Student: On the long second helix of this binder, one phenylalanine touches more of the target than any other side chain in the starting model. I'd like to know what it and its neighbours need. The target is an AAA-ATPase-like domain-containing protein from Erysipelotrichales, perhaps just one domain of it, and the binder is a minibinder.
Target sequence: MKRLPIGIEDFKELIEKEYYYVDKTMFIKNVLEEKVVLYTRPHRFGKTLNMSTLYYFFSIKQKENAYLFNGLNIMKRRDAVEHLNKYPVIMISLKEMKQTTFEKQLEMYSVFIRDIIRRNQELLESEQINAIDKELLTAYYMGTKNEVSLQTALKFLCECLQQHYHQNVILLIDE
Starting binder sequence: MLLIFSFDDVRIIFPAPDGDSRAVFHGSRKEAIEFLREIIRENPDDPERRRAARFLLRILEAFSRDERR

Structure prediction before any mutation:
Amino acid sequence: MKRLPIGIEDFKELIEKEYYYVDKTMFIKNVLEEKVVLYTRPHRFGKTLNMSTLYYFFSIKQKENAYLFNGLNIMKRRDAVEHLNKYPVIMISLKEMKQTTFEKQLEMYSVFIRDIIRRNQELLESEQINAIDKELLTAYYMGTKNEVSLQTALKFLCECLQQHYHQNVILLIDE
Amino acid sequence: MLLIFSFDDVRIIFPAPDGDSRAVFHGSRKEAIEFLREIIRENPDDPERRRAARFLLRILEAFSRDERR
């Protein structure tokens, strides 16, 4: 008997532990389409599970996990499969950014920026990124640079990833 | 949720007004900026939606400032 995925927010865990899963991977095709489309679906599935599914589908760093999609409907669409594991991906959750003081907000931003760099440490030694930008990456990673605007840091990180991978960056933001 | 495949090819997924469906915006970065500004203007009673829209707007505006050439 398959367990209900209560509290399961990771797509790999859901698939590998054989939790009860209704194949809704066709929503990835809707994300890829070039026109506005409205869809009706139960809200029971959390935004975080959908975001995890998108991460595993698009991330160039998750090719070893491509098997998670075996037998799912999205794999029947050649126009979607072309995008499988092709892009650097940054994931951010806005739910955790509510803070009461300016100083605590800056600390939260530093934690998020550092975590993004930690997950993409190949940038720190990339031959595709100039020395000045690598110095800035290192400063963010070591926590010696304070960024008032998370958006400015995200732009910089996206530019570094694009230089390193020669691919557009997918930014997944969970609110 | 924001999904960016290129800096000028923007898709935004958000809850539809009926609460059960999702709407997808798809357009250029300039079009997305105007769309987010409209969301902020048209939702005075939804502070969470405005906060999320302002955050996304700031990201897109940061990229647009570098296209001054």
């Amino acid at each position: 008997m398959k367990r209900l995925p209560i509290g399961i927010e990771d797509f790999k865990e859901l698939i590998e532990k054989e939790y009860y899963y209704v194949d809704k991977t066709m929503f990835i095709k809707n994300v890829l389409e070039e026109k506005v489309v409205l869809y009706t679906r139960p809200h029971r599935f959390g935004k975080t599970l959908n975001m995890s599914t998108l991460y595993y589908f698009f991330s160039i760093k998750q090719k070893e996990n491509a098997y998670l999609f075996n037998g799912l409907n999205i794999m029947k669409r050649r126009d979607a499969v072309e995008h499988l594991n092709k892009y650097p991906v940054i994931m951010i959750s806005l739910k955790e950014m509510k803070q009461t003081t300016f100083e605590k907000q800056l600390e939260m931003y530093s934690v998020f920026i550092r975590d993004i760099i930690r997950r993409n440490q190949e940038l720190l030694e990339s031959e595709q990124i100039n020395a000045i930008d690598k110095e800035l990456l290192t400063a963010y990673y070591m926590g010696t640079k304070n960024e008032v605007s998370l958006q400015t840091a995200l732009k910089f990180l996206c530019e570094c990833l694009q230089q390193h991978y020669h691919q557009n960056v997918i930014l997944l933001i969970d609110e | 949720m924001l999904l960016i495949f290129s800096f000028d090819d923007v898709r935004i997924i958000f809850p539809a007004p009926d609460g059960d469906s999702r709407a997808v915006f798809h357009g250029s970065r300039k079009e997305a900026i105007e769309f987010l500004r409209e969301i902020i203007r048209e939702n005075p009673d939804d502070p969470e939606r405005r906060r999320a829209a302002r955050f996304l707007l700031r990201i897109l505006e940061a990229f647009s400032r570098d296209e001054r050439r």

Tutor: That residue is the binder's Phe55, which rests on the target's Leu94, Leu150, Gln151 and Ile173, a largely greasy patch. Nearby, the binder's first strand runs along the target strand that includes Ile173, while its second strand meets Val31 and Leu32. Keep in mind that the structures and the effects on binding are all a prediction model's estimates, plausible perhaps, but never measured. Swaps are tried on the best design so far, and they carry forward only when the new design is predicted to be better.

Student: Begin with Ser6→Asn, in a loop, together with Asp66→Lys, near the end of the second helix. Would the pair likely compromise the binder's hold on the target?

Tutor: Unlikely; the predicted hold stays about the same, so the starting design remains the best design so far. Residue 6 rests on the target's Asn168 before and after. Asp66 pairs with the target's Lys155 but sits near Glu159, a like charge. Lys66 still lies against Lys155 and pairs with Glu159 instead. The target offers both charges here, which may be why either sign is tolerated.

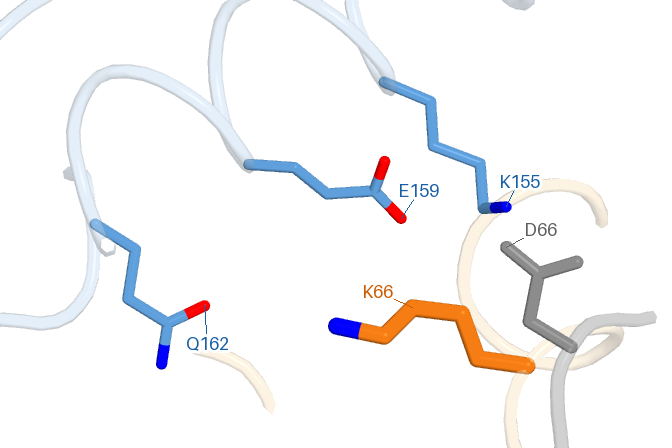
Close-up of Asp66→Lys, with the old side chain in gray, the new one in orange and the target's Lys155, Glu159 and Gln162 in blue. Dashes in these pictures mark polar contacts in a single prediction; the discussion ignores those that don't recur across predictions.

Student: Next, Leu3→Ile in the first strand and Asp20→Gln in a loop. Does the binder become less sticky toward the target?

Tutor: No, equally sticky, by the model's estimate, and neither swap is kept. Leu3 only grazes the target's Leu171 and Leu172, whereas Ile3 rests on Ile173. Residue 20 brushes Tyr39 either way, losing its slight touches on Thr40 and Arg41. Elsewhere, Phe55 gains Ile92 and the binder's Ile59 loses Leu171. Trading one greasy side chain for another of equal size probably changes little.

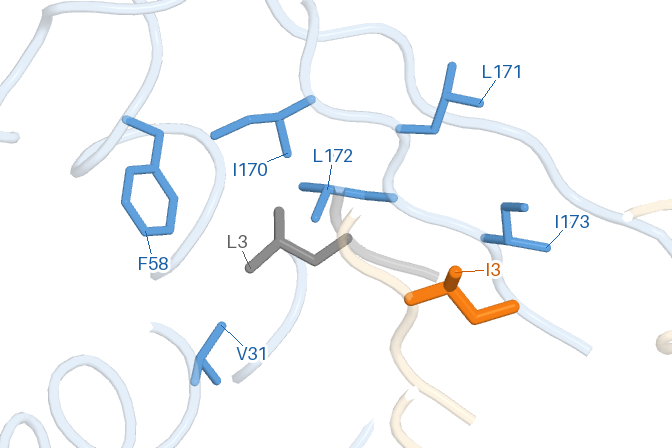
Close-up of Leu3→Ile, with the target's Val31, Phe58, Ile170, Leu171, Leu172 and Ile173.

Student: Does a design with Ile4→Met, in the first strand, and Ala52→Lys, on the second helix, leave binding intact?

Tutor: Yes, essentially untouched in the prediction, so the best design so far stands. Ile4 has slight contact with the target's Ile170 and Leu171; Met4 settles on Ile170. Ala52 already lies against Glu175, and Lys52 adds a salt bridge to it. The opposite charges suit each other, yet the extra pairing brings no predicted gain, and the contacts don't say why.

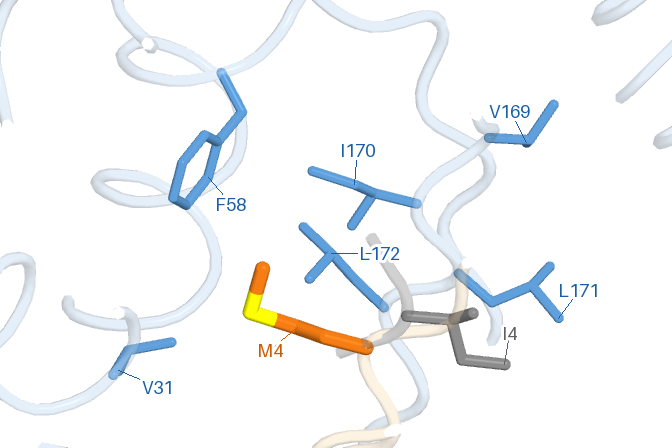
Close-up of Ile4→Met, with the target's Val31, Phe58, Val169, Ile170, Leu171 and Leu172.

Student: What about Leu2→Arg with Leu3→Arg, side by side in the first strand? Is it true that they would leave binding to the target unaffected?

Tutor: No, binding is predicted to drop, and both swaps are dropped. Leu2 had rested on the target's Ile173, with Leu3 grazing Leu171 and Leu172. With two arginines, the model can no longer place these residues with any confidence, so there are no new contacts to read. The likely reason is that charged side chains fit poorly against such a greasy strand, though the design can't say which arginine matters more.

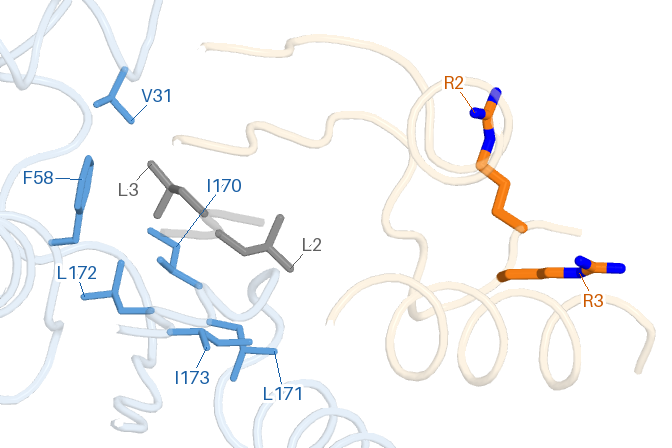
Close-up of Leu2→Arg and Leu3→Arg, the variant laid onto the earlier design's pose, with the target's Val31, Phe58, Ile170, Leu171, Leu172 and Ile173.

Student: Now Arg11→Lys in the second strand and Arg22→Glu in a loop. Is this variant worse at binding than the best design so far?

Tutor: No, they're predicted to be comparable, and the arginines stay. Arg11's side chain hydrogen-bonds to the backbone of the target's Val31 and Leu32 and lies against Leu32; Lys11 keeps only the bond to Leu32. At position 22, the backbone bond with Tyr39 survives, and Glu22 also lies against that tyrosine. Because that bond is between backbones, it can outlast a change of side chain.

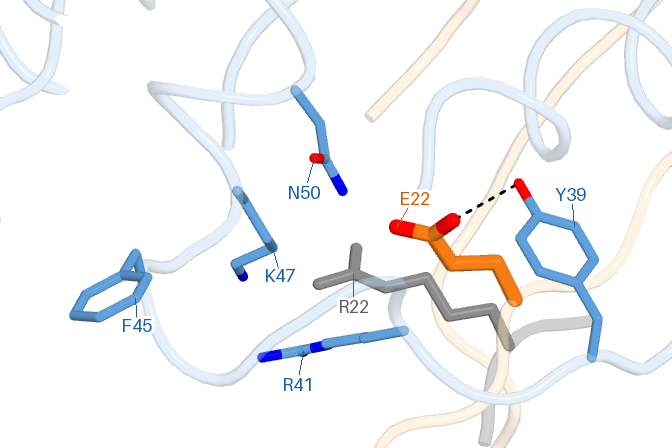
Close-up of Arg22→Glu, with the target's Tyr39, Arg41, Phe45, Lys47 and Asn50.

Student: True or false: a design with Phe5→Leu, in the first strand, and Arg22→Lys, in that same loop, binds the target less tightly than the best design so far does.

Tutor: False; predicted binding is roughly equal, and nothing is carried forward. Phe5 has only light contact with the target's Asn168, Val169 and Ile170, and Leu5 keeps the last two. Lys22 loses the backbone bond with Tyr39 and merely skims Val36 and Leu38. The binder's Glu48 also ends up near Glu175, a like charge. Phe5 perhaps had little contact to lose, but the contacts don't explain why losing the Tyr39 bond costs nothing.

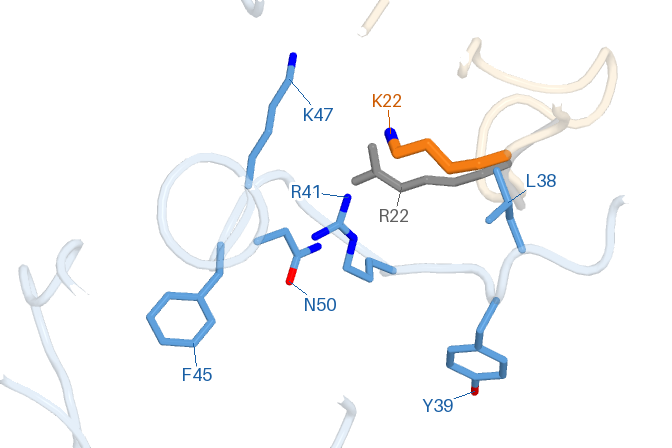
Close-up of Arg22→Lys, with the target's Leu38, Tyr39, Arg41, Phe45, Lys47 and Asn50.

Student: At the very start of the chain, take Met1→Phe and Leu2→Ile. Would they likely compromise the hold?

Tutor: Unlikely; the hold is expected to stay the same, and the best design so far is unchanged. Met1 grazes the target's Ile173 and Glu175, while Phe1 forms a backbone-to-backbone bond with Glu175. Leu2 rests on Ile173, but Ile2 turns up against Met51. Ile59 also lets go of Leu171. Position 2 stays greasy and finds a greasy partner, which probably helps it break even.

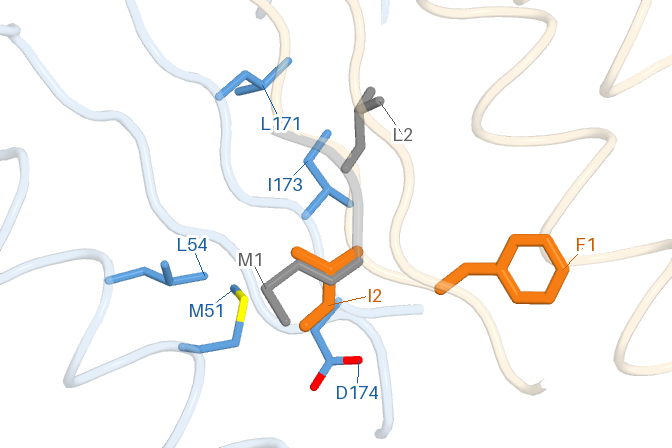
Close-up of Met1→Phe and Leu2→Ile, with the target's Met51, Leu54, Leu171, Ile173 and Asp174.

Student: Then Ser6→Gly in the loop and Leu56→Val on the second helix, both smaller side chains. With this variant, does the binder become less sticky?

Tutor: No, it is predicted to become stickier, so Gly6 and Val56 join the best design so far. Oddly, both positions lose contact: Ser6 rested on the target's Asn168 and Leu56 on Ile173, and the replacements only brush them. Elsewhere, Phe55 gains Ile92 and the binder's Phe63 gains Glu159, though Ile59 loses Leu171 and Glu48 comes near the like-charged Glu175. Smaller side chains may let the neighbours settle better, but the two swaps can't be separated.

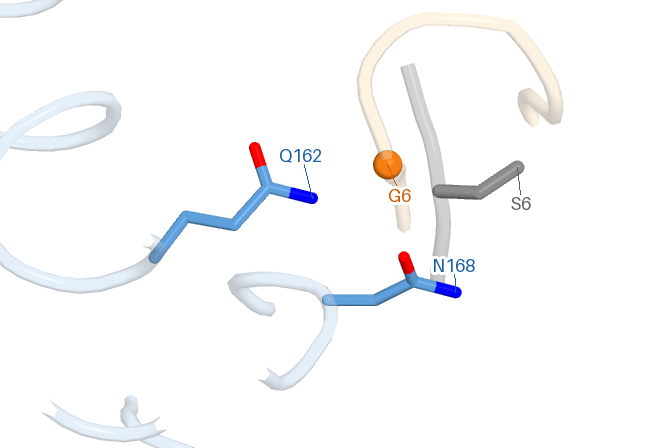
Close-up of Ser6→Gly, with the target's Gln162 and Asn168.

Student: On that updated design, does His26→Arg, in the third strand, with Glu48→Ser, on the second helix, leave binding intact?

Tutor: Yes, essentially untouched in the prediction, and neither swap is kept. His26 lies against the target's Glu34; Arg26 does too and adds a salt bridge. Glu48 sits near Glu175, a like charge, whereas Ser48 hydrogen-bonds to it. Both changes look favorable on charge, but the binder's Arg51 loses its packing on Leu94 and its side chain's bond to that residue's backbone. Those losses may offset the gains.

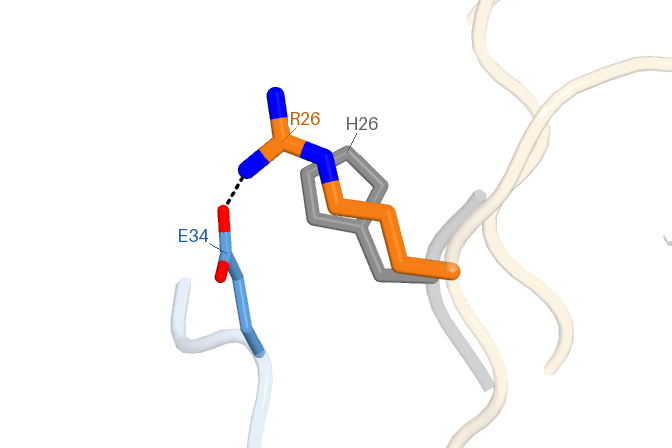
Close-up of His26→Arg, with the target's Glu34.

Student: Arg11→Lys comes back, this time with Phe63→Leu on the second helix. Is it true that binding would be unaffected?

Tutor: No, binding is predicted to drop, so Arg11 and Phe63 remain. Arg11 had bonded to the backbone of the target's Val31 and Leu32. Lys11 instead forms a salt bridge with Glu34. Phe63 rested on Lys155 and Glu159, and Leu63 keeps only Lys155. Arg22 gains Val37 and His26 gains a bond to Glu34, yet the result is still worse. Lys11 broke even beside Glu22, so it isn't harmful in every setting, and this design can't say which swap is to blame.

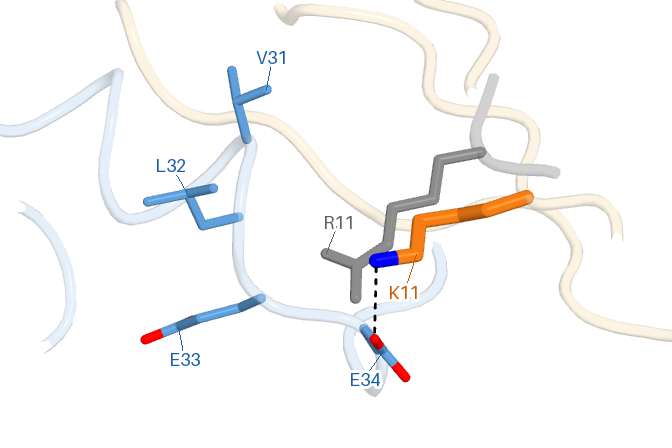
Close-up of Arg11→Lys, with the target's Val31, Leu32, Glu33 and Glu34.

Student: Two loop aspartates next: Asp18→Tyr and Asp20→Gly. Is this variant worse at binding than the best design so far?

Tutor: No, they're comparable by prediction, and the aspartates stay. Asp18 barely meets the target's Tyr39, while Tyr18 lies against His43. Asp20 has a salt bridge with Arg41, which Gly20 cannot make, leaving light touches on Tyr39, Thr40 and Arg41. Arg22 also gains Val37. The new aromatic contact may make up for the lost charge pair.

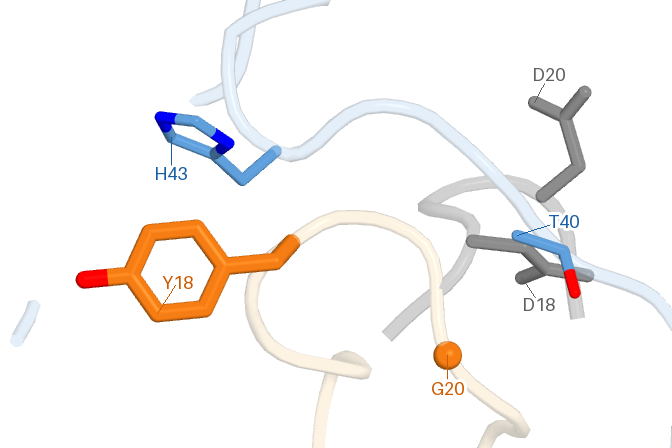
Close-up of Asp18→Tyr and Asp20→Gly, the old binder laid onto the new pose, with the target's Thr40 and His43.

Student: Back to our opening residue: Phe55→Trp, with Leu2→His in the first strand. True or false: this design binds less tightly than the best design so far does.

Tutor: True, it is predicted to bind less tightly, and both swaps are discarded. Trp55 keeps the target's Leu94, Leu150, Gln151 and Leu154 and adds Met97, but gives up Ile92 and Ile173. His2 only skims Met51 and Ile173. Glu48 pairs with Lys98, while Phe63 trades Glu159 for Cys158 and Asp66 loses Lys155. A more polar side chain at position 2 and a bulkier one at 55 may both fit poorly, but their shares can't be told apart.

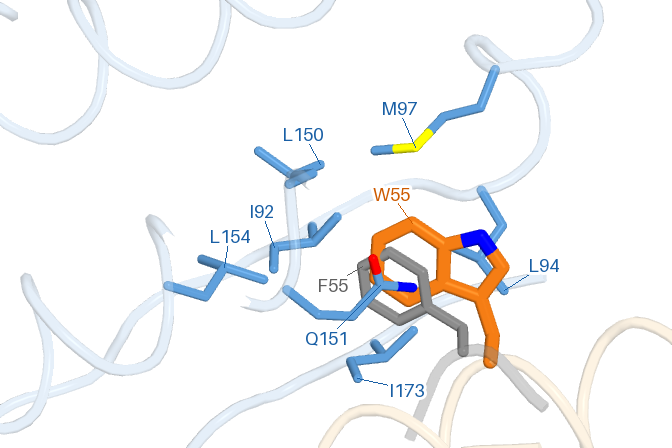
Close-up of Phe55→Trp, with the target's Ile92, Leu94, Met97, Leu150, Gln151, Leu154 and Ile173.

Student: Position 2 again, now Leu2→Met, with Ile59→Leu on the second helix. Would they likely compromise the hold?

Tutor: Unlikely; the hold is predicted to tighten, so Met2 and Leu59 are carried forward. Leu2 had only light contact with the target's strand, and Met2 forms a backbone-to-backbone bond with Ile173. Ile59 rested on Gln151; Leu59 reaches Leu154 and Lys155 as well. The binder's Pro15 gains Val31, while its Ala62 loses Lys155. The broader contact at 59 is a plausible source of the gain, though Met2 may share in it.

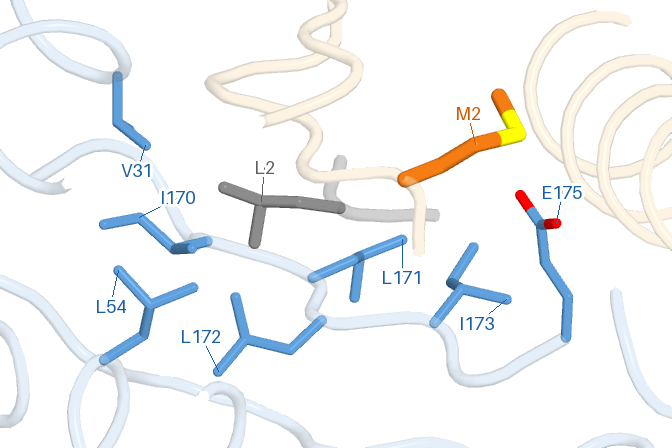
Close-up of Leu2→Met, with the target's Val31, Leu54, Ile170, Leu171, Leu172, Ile173 and Glu175.

Student: Phe5→Leu and Glu48→Ser have each appeared before, with other partners. Put together here, do they make the binder less sticky?

Tutor: No, stickier, according to the prediction, and both are carried forward. The contacts shrink, though: Phe5 rested on the target's Tyr87 and Ile170, while Leu5 just touches Asn168 and Val169. Glu48 had a salt bridge with Arg44 but also crowded Glu175; Ser48 barely meets either. Arg51 loses its bond to the backbone of Leu94. Easing the repulsion at Glu175 might help, but each swap broke even in its earlier pairing, so the reason stays open.

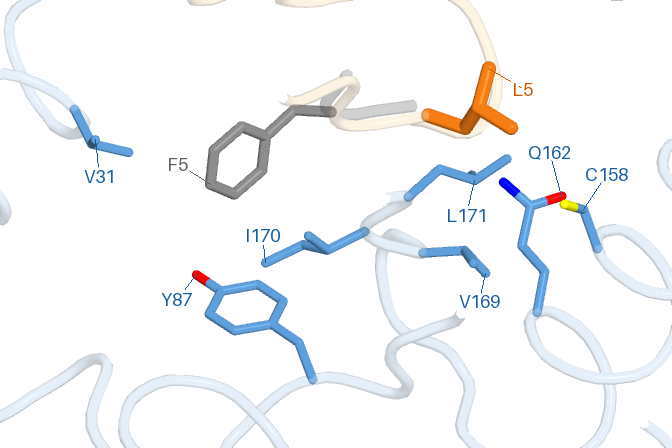
Close-up of Phe5→Leu, with the target's Val31, Tyr87, Cys158, Gln162, Val169, Ile170 and Leu171.

Student: Does Met1→Thr, with Leu59→Phe on the second helix, leave binding intact?

Tutor: No, the model expects it to impair binding by a large margin, so Met1 and Leu59 stay. Thr1 gains a hydrogen bond to the target's Glu175. Phe59 keeps Gln151, Leu154 and Lys155 and adds Cys158 and Leu171. The binder's Asp18 loses its salt bridge with Lys24, which seems too little to account for so large a fall. Phe59 may simply be too bulky there, but the contacts don't show it.

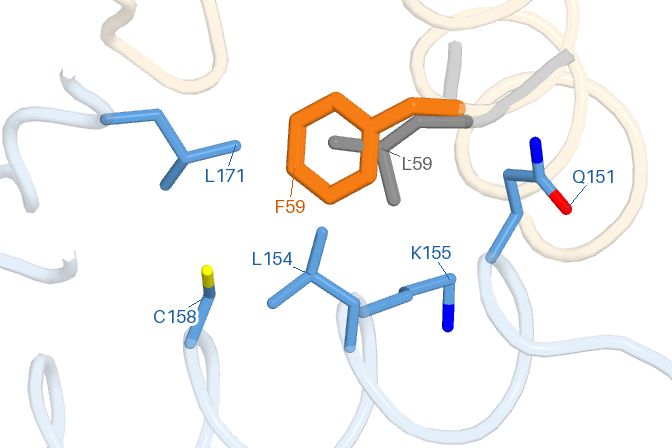
Close-up of Leu59→Phe, with the target's Gln151, Leu154, Lys155, Cys158 and Leu171.

Student: Consider Val24→Met in the third strand and Arg49→Phe on the second helix. Is it true that binding would be unaffected?

Tutor: Yes, essentially unaffected in the prediction, and the best design so far holds. Val24 makes only light contacts; Met24 lies against the target's Glu33 and Glu34 and forms a backbone-to-backbone bond with Val37. Arg49 grazes Pro42 and Glu175, while Phe49 rests on Phe45. The added contacts bring no predicted gain, perhaps because a greasy methionine gets little from two acids.

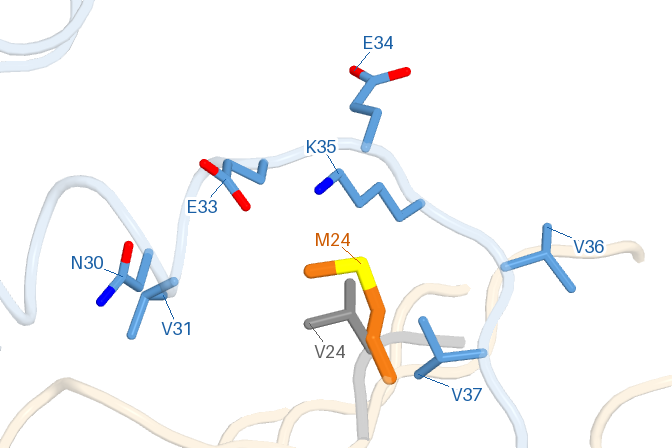
Close-up of Val24→Met, with the target's Asn30, Val31, Glu33, Glu34, Lys35, Val36 and Val37.

Student: Phe14→Ile in a loop, and Phe25→Tyr in the third strand. Is this variant worse at binding than the best design so far?

Tutor: Yes, worse by prediction, and both phenylalanines stay. Residue 14 has no steady contact with the target before or after, and Phe25 just touches Val36, a contact Tyr25 loses. Arg22's side chain gains a bond to the backbone of Asn30, while Asp18 loses its salt bridge with Lys24. These contacts don't explain the drop well. The swaps may disturb the binder itself, but that is a guess.

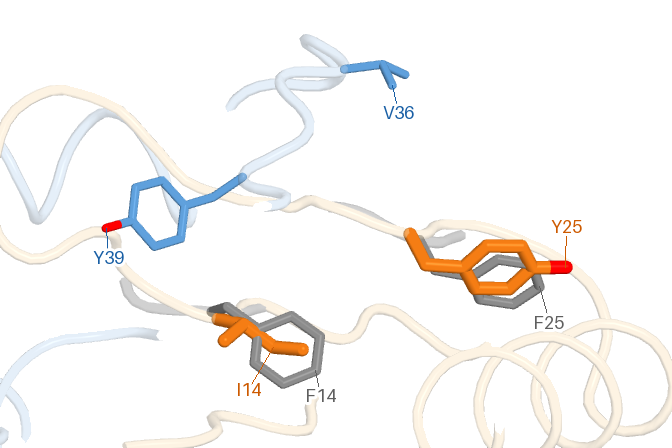
Close-up of Phe14→Ile and Phe25→Tyr, with the target's Val36 and Tyr39.

Student: And Leu3→Ile again, now with Phe63→Ile. True or false: this design binds less tightly than the best design so far does.

Tutor: False; binding is predicted to be roughly equal, and neither swap is adopted. Leu3 skims the target's Ile170 and Leu171, whereas Ile3 rests on Leu171 and bonds to it backbone to backbone. Phe63 touches Lys155 and Glu159, and Ile63 keeps only Lys155. The binder's Ile39 gains Tyr39 and Arg51 gains Lys98. The firmer strand contact may balance the loss at 63.

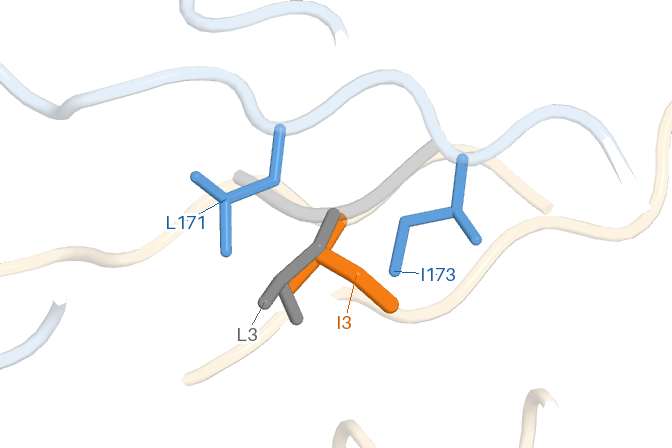
Close-up of Leu3→Ile, with the target's Leu171 and Ile173.

Student: So which design ends up on top?

Tutor: The one carrying Leu2→Met, Phe5→Leu, Ser6→Gly, Glu48→Ser, Leu56→Val and Ile59→Leu. It is predicted to be far better than the start.
Final binder sequence: MMLILGFDDVRIIFPAPDGDSRAVFHGSRKEAIEFLREIIRENPDDPSRRRAARFVLRLLEAFSRDERR

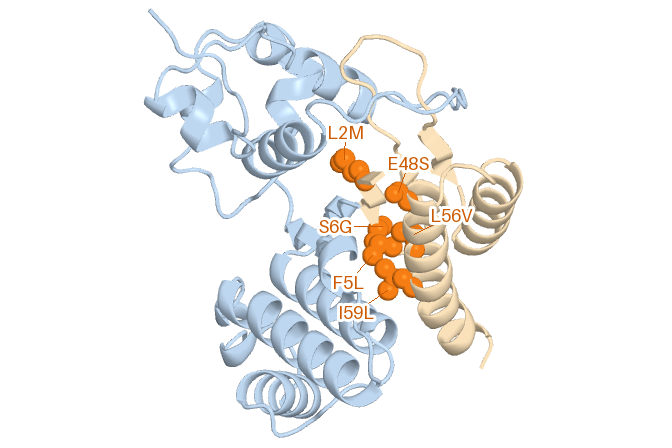
The whole final complex, with the target in pale blue, the binder in pale orange and the side chains that differ from the start as orange spheres.

Student: What does this target want from a binder, then?

Tutor: The predictions favor a greasy core on the second helix. Phe55 covers the target's Ile92, Leu94, Leu150, Gln151 and Leu154, and Leu59 sits beside it on Gln151, Leu154 and Lys155. Be wary of larger aromatics at either position, although Trp55 and Phe59 were each tried only alongside another swap. Position 63 lies against Lys155 and Glu159. Phe is the safe choice, since Ile broke even and Leu appeared only in a weaker pair.

Along the first strand, positions 2 and 3 want uncharged, greasy side chains. Paired arginines are the thing to avoid, and histidine at 2 is doubtful.

Charge matters around the edges. A basic residue at 11 suits the target's Glu34, and Asp66 pairs with Lys155, though lysine at 66 does about as well by finding Glu159. Near Glu175, serine at 48 avoids a like charge, but its own benefit is unproven. Position 22, beside Tyr39, tolerates several side chains.

Finally, a longer contact list is no guarantee: some designs gain contacts without any predicted benefit, and some smaller side chains belong to the designs predicted to bind better.